The target was an acylphosphatase from Chalcidoidea, the chalcid wasps. Its site consisted mainly of helical surface and an adjoining loop, approached by the second and third helices of a 73-residue minibinder.

Target sequence: MASDDPLAHEPLVSVEFEVYGKVQGCSFTKYVRELCQRLGIVGWVKNSKTGTIVGKMQGPQALIDQMAQWLSTVGSPESEIHHCEFKDLCTVTKPGYKGFAVRF

Starting binder: SEEEEEEEEVEREFEYAIRRIKSPRRRRKYMKLLEFLVRLIREAAGRGDRREVRKLLEFLRLMLQLARRAARQ

Computed backbone of the complex, before any changes:
Amino acid sequence: MASDDPLAHEPLVSVEFEVYGKVQGCSFTKYVRELCQRLGIVGWVKNSKTGTIVGKMQGPQALIDQMAQWLSTVGSPESEIHHCEFKDLCTVTKPGYKGFAVRF
Amino acid sequence: SEEEEEEEEVEREFEYAIRRIKSPRRRRKYMKLLEFLVRLIREAAGRGDRREVRKLLEFLRLMLQLARRAARQ
Repeated sequence: MASDDPLAHEPLVSVEFEVYGKVQGCSFTKYVRELCQRLGIVGWVKNSKTGTIVGKMQGPQALIDQMAQWLSTVGSPESEIHHCEFKDLCTVTKPGYKGFAVRF
Repeated sequence: SEEEEEEEEVEREFEYAIRRIKSPRRRRKYMKLLEFLVRLIREAAGRGDRREVRKLLEFLRLMLQLARRAARQ
């Protein structure tokens, strides 16, 4: 059984997400970018052509978990969340993005 | 602390703005945003992480602005 980590450090988490519901046309991507930028989460978000919000976020696990919970249960002020999918969840050693941006 | 007093003041302002929102669904969503941010701020303050608290306070103020705009609709 593994012992305590002698050099404890917080892993960086990377995850892709897709938010289903009434989520386009209400500044969802701008709200996500704002929150992630303030928390120090990097990645990107965009409106998909199928009517969902899609993106990728990387940061400390605790902040990624909080973001994931917010995306799946609350969302932006005018949104109505029906379903949220996450994929390619993994840990990374370094951020893959310089900041957090909205893509088109 | 000064940060704790600021958080409490912003929280009161946010709650006041939410009460003016006519839609119960919209009020509930804004209340969840407020509660989430307050919990995050309190956790950061408990660890003494002032930079994280400051960033979260800025976010809370931004959300208050959104709530106030929604309350005027």

At the start, the binder's second helix lay against target Q66, W70, V74 and P77, and its third against target Y31, L35, R38 and L39. All structures and effects described here were predicted by a model, and none was checked by experiment. Each variant was compared with the parent sequence, meaning the best design up to that point.

E43Q with L66V made no real difference to predicted binding. In the binder's second helix, position 43 only grazed target Q66 as either residue. In the third, the shorter valine kept target P77 but lost target Y31. Neither change was kept.

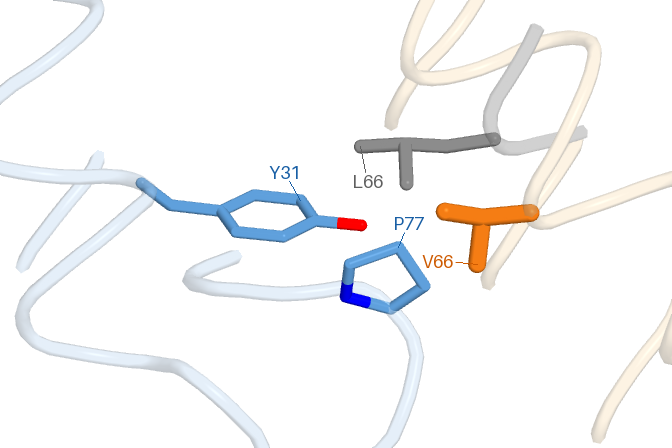
L66V near target Y31 and P77, with the old side chain gray, the new one orange and target residues blue. These views use one predicted model apiece and draw its polar contacts as dashes; the text follows the consensus of the predictions, so the two can differ.

L33K was expected to hurt. Binder L33, in the second helix, had packed against target W70 and V74, and with lysine the model could not place the binder reliably. A charged group probably suited this nonpolar patch poorly.

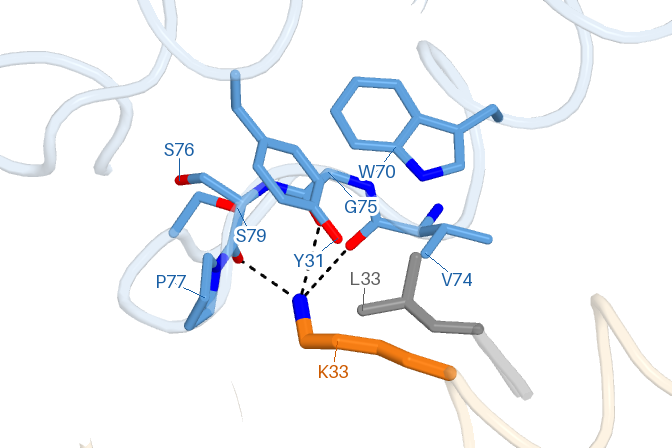
L33K with target Y31, W70, V74 and P77.

E43M with K55A made the binder more likely to bind, by the model. Methionine packed against target Q66, which glutamate had only brushed. In the third helix, lysine's packing on target R38 gave way to a backbone hydrogen bond with that residue, and removing a positive charge beside an arginine may have helped. The pose shifted: binder F36 gained target L35 and W70, and binder R39 hydrogen-bonded to target Q66, while binder L33 and L66 lost some packing. Both changes entered the parent sequence, their contributions unresolved.

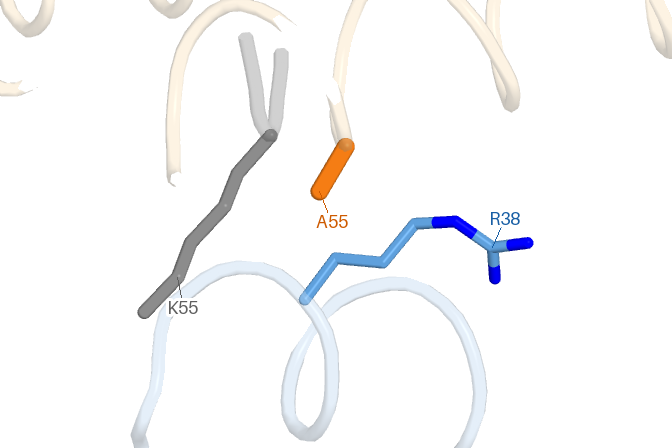
K55A beside target R38.

R39T with M43Y was expected to hurt badly. Both second-helix positions had engaged target Q66, arginine by a hydrogen bond and methionine by packing, and the variant had no dependable pose. Threonine may have been too short or tyrosine too bulky.

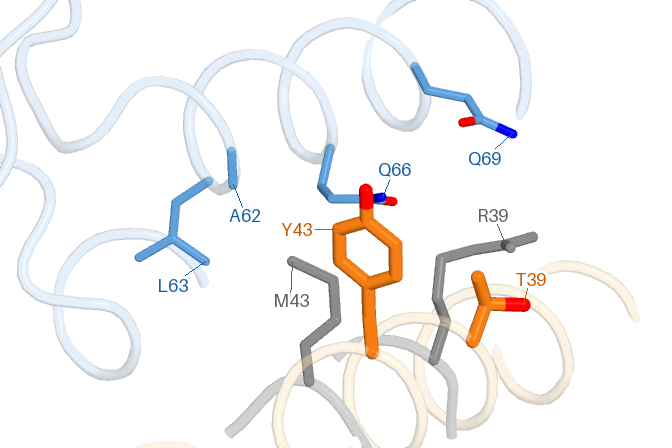
M43Y and R39T near target A62, L63, Q66 and Q69.

With D49N, the model found binding far more likely. The aspartate, in the loop between the binder's second and third helices, had no steady partner, whereas asparagine hydrogen-bonded to target D5. Nearby binder R47 gained a salt bridge to that aspartate and packed against target D5 and P6. Removing a negative charge plausibly let the target's acidic N-terminal segment approach. The change was carried forward.

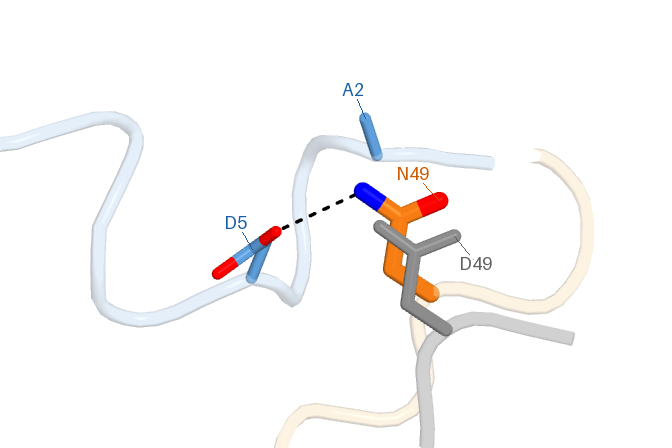
D49N near target A2 and D5.

K32E made binding much less likely in the model. Binder K32, in the second helix, had hydrogen-bonded to the backbone of target T73. Glutamate still packed on target V74 but could not donate a hydrogen bond to a carbonyl, a likely reason for the loss. Binder K29 also lost bonds to target S76 and S79.

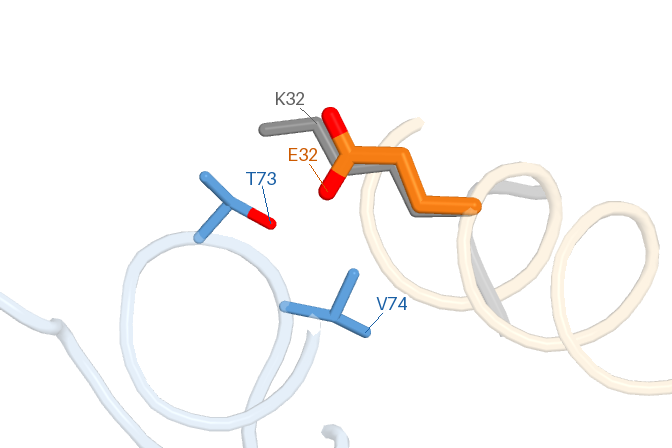
K32E beside target T73 and V74.

L40I with E58V was expected to do considerable harm. In the second helix, isoleucine retained leucine's packing on target L39 and Q66. In the third, valine gave up glutamate's salt bridge to target R38 and found no steady partner. Binder K32 and R47 lost contacts too. The missing bridge was the more obvious suspect, though the pair could not establish that.

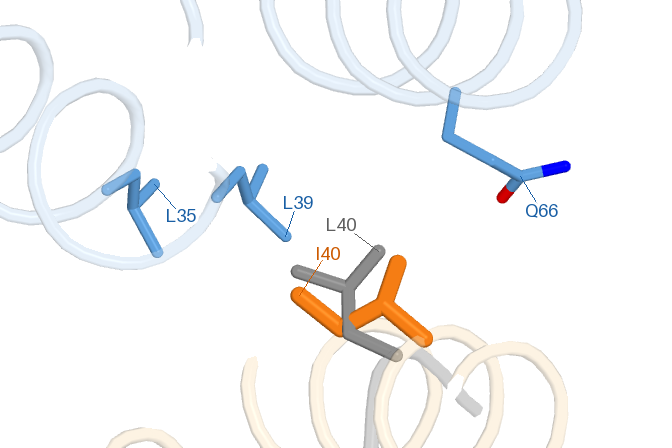
L40I among target L35, L39 and Q66.

For E58Y with L66M, both in the third helix, predicted binding fell sharply. Tyrosine traded the salt bridge for glancing contact with target E34 and R38. Methionine packed on target Y31 and P77, where leucine had by now only skimmed Y31, but binder K32, F36 and R39 lost contacts. The added packing apparently could not offset the losses.

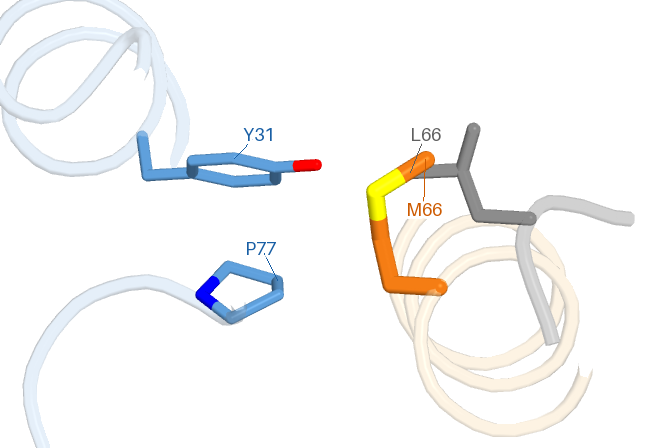
L66M near target Y31 and P77.

K29R was expected to hurt severely, leaving no trustworthy pose. From the second helix, binder K29 had hydrogen-bonded to the backbone of target V74, S76 and S79 and to the S79 side chain, while packing on target P77. Arginine preserved the charge, so the problem was probably shape: its broad, flat guanidinium may not fit where a compact ammonium group did.

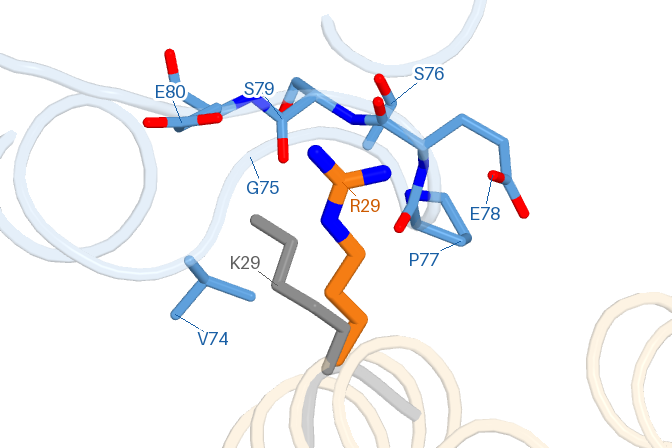
K29R laid onto the earlier design's pose, beside the target stretch from V74 to E80.

E58L alone left the binder far less likely to bind, by the model. Leucine packed against target R38 but could not pair with its charge, and the binder adopted a different pose. Together with the valine and tyrosine variants, this suggested that nonpolar contact was no substitute for the salt bridge.

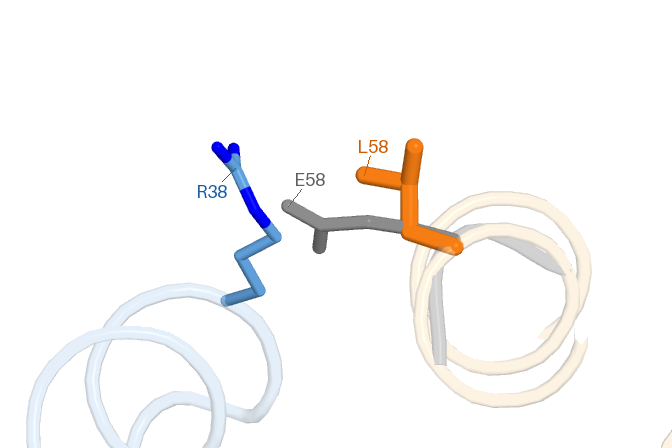
E58L beside target R38, with the old binder laid onto the new pose.

N49Y left the predicted likelihood of binding about the same. The loop residue exchanged its hydrogen bond to target D5 for packing on target L63, and binder R47 switched its salt bridge from target D5 to E10. Binder L33 regained target V74, while binder R39 lost its bond to target Q66. Gains and losses seemed to balance, and asparagine stayed.

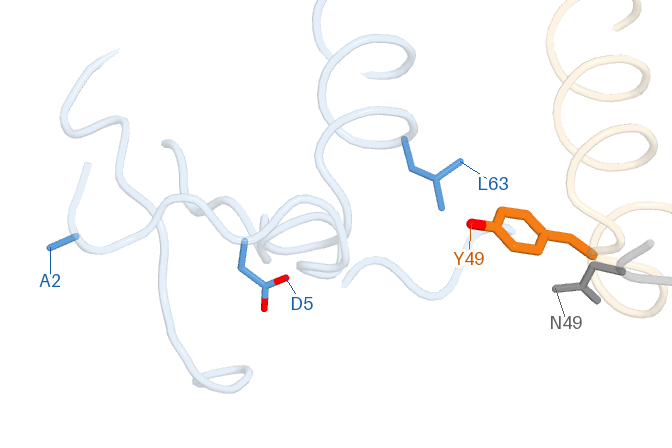
N49Y among target A2, D5 and L63.

N49E was expected to hurt greatly. Glutamate made no steady contact, the hydrogen bond to target D5 disappeared, and binder R47 let go of target D5 and P6. Both acids had now fared much worse here than neutral asparagine or tyrosine, consistent with repulsion by target D5.

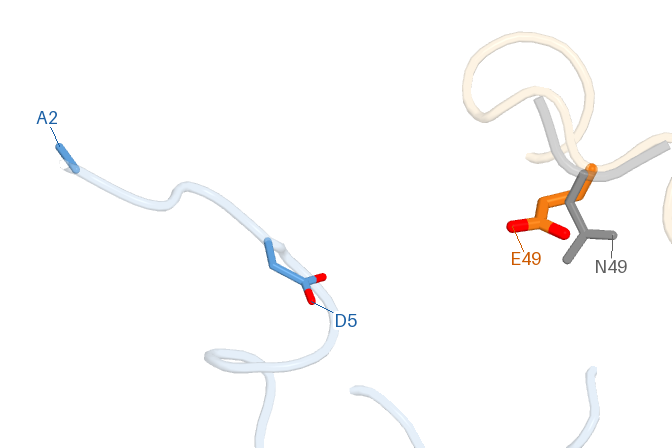
N49E near target A2 and D5.

F36M with E52M made binding far less likely, by the model, and the pose changed. Binder F36 had spanned target L35, Q66 and W70 from the second helix, but methionine only grazed target Q69. In the third helix, position 52 left its like-charge pairing with target D5 and packed on target L7, A62 and L63. Losing the aromatic ring may have unseated the binder, or the new packing may have drawn it away.

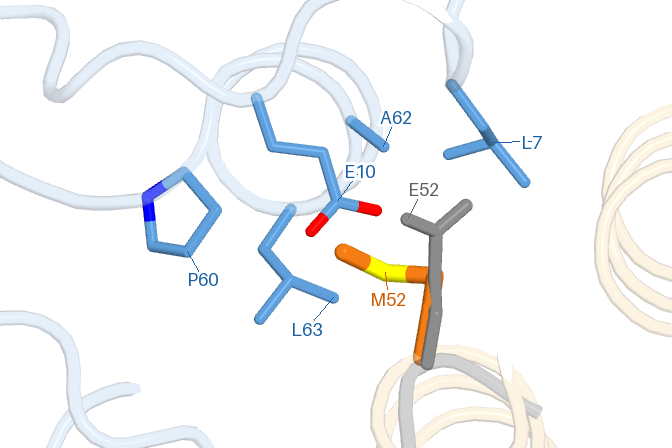
E52M near target L7, A62 and L63, with the old binder laid onto the new pose.

E52Q with M63V, both in the third helix, was expected to help. Glutamine removed the negative charge near target D5, hydrogen-bonded to the backbone of target R38 and L39, and packed on the latter. Valine kept only light contact with target Y31, against which methionine had packed, while binder L33 gained target V74 and P77. The glutamine offered the readier explanation but was never tried alone. Both changes joined the parent sequence.

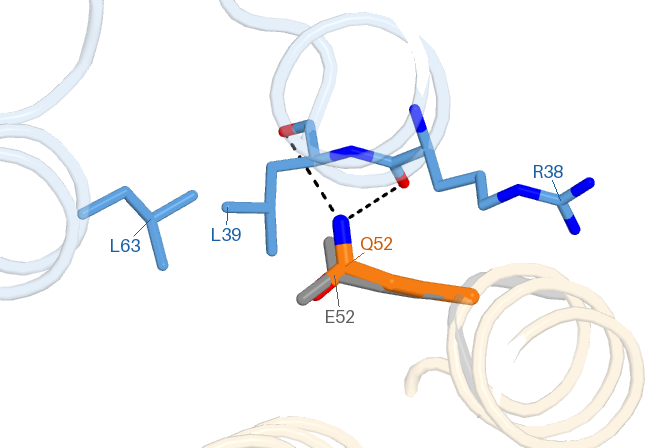
E52Q beside target R38, L39 and L63.

Predicted binding dropped steeply with L37M and R39S, both in the second helix. Position 37 went from brushing target L35 to packing on target Q66, while serine lost arginine's hydrogen bond to that glutamine. The pose shifted, and binder R25 and K32 lost contacts with target S79 and V74. As with threonine, a short side chain at binder position 39 may have been at fault, but it again came with another change.

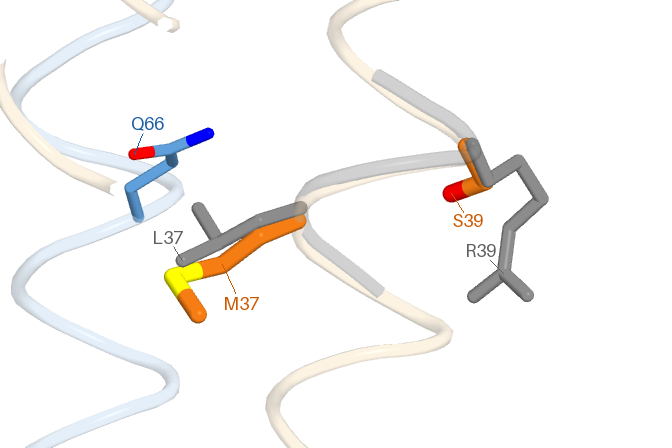
R39S and L37M near target Q66, with the old binder laid onto the new pose.

The model judged L56N much less likely to bind. Binder L56, in the third helix, had packed on target L39, whereas asparagine hydrogen-bonded to target Q66 in a different pose. The polar contact apparently did not make up for the lost leucine-to-leucine packing.

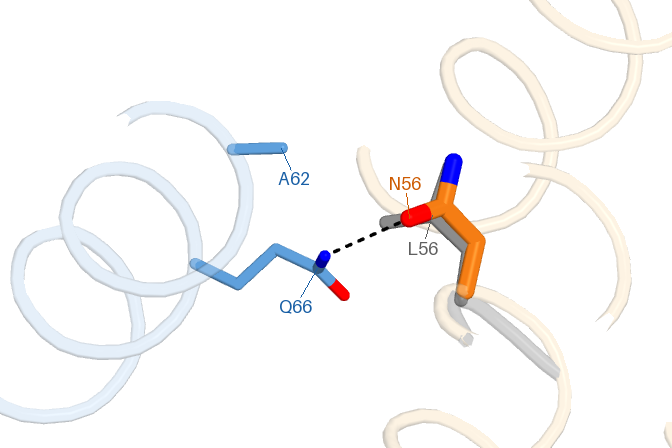
L56N near target A62 and Q66, with the old binder laid onto the new pose.

The best design overall carried E43M, D49N, E52Q, K55A and M63V. It had a confidently modelled interface and was predicted to be far more likely to bind than the starting binder.

Final binder: SEEEEEEEEVEREFEYAIRRIKSPRRRRKYMKLLEFLVRLIRMAAGRGNRRQVRALLEFLRLVLQLARRAARQ

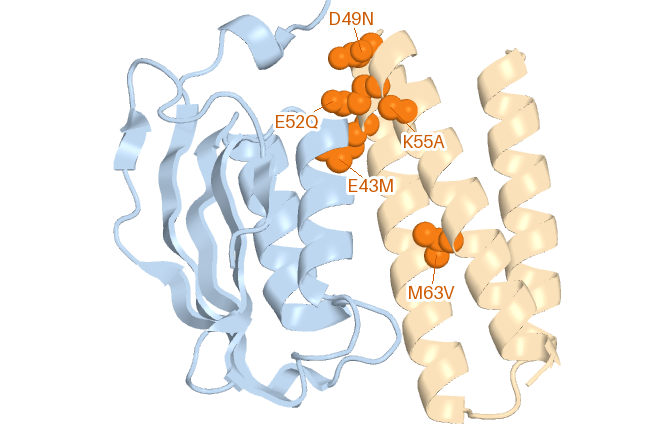
The whole final complex, with the target pale blue, the binder pale orange and side chains that differ from the start as orange spheres.

The predictions favored a nonpolar center: binder L33 on target V74 and P77, F36 on target L35, Q66 and W70, L40 and L56 on target L39, and F59 on target Y31 and L35. Single changes supported leucine at binder positions 33 and 56, whereas F36 and L40 were changed only in pairs and F59 never.

Around that center, the model preferred closely matched polar groups: lysines at binder positions 29 and 32 for the target backbone between T73 and S79, and glutamate at 58 for target R38. Near target D5 it favored a neutral residue at binder position 49, with binder R47 available for a salt bridge. Paired changes gave weaker support for binder R39 and M43 against target Q66, and Q52 and A55 beside target R38. The changes to avoid, by these predictions, were an acid at binder position 32 or 49, a charged or polar replacement for leucine 33 or 56, an uncharged one for glutamate 58, and even the seemingly conservative arginine at 29.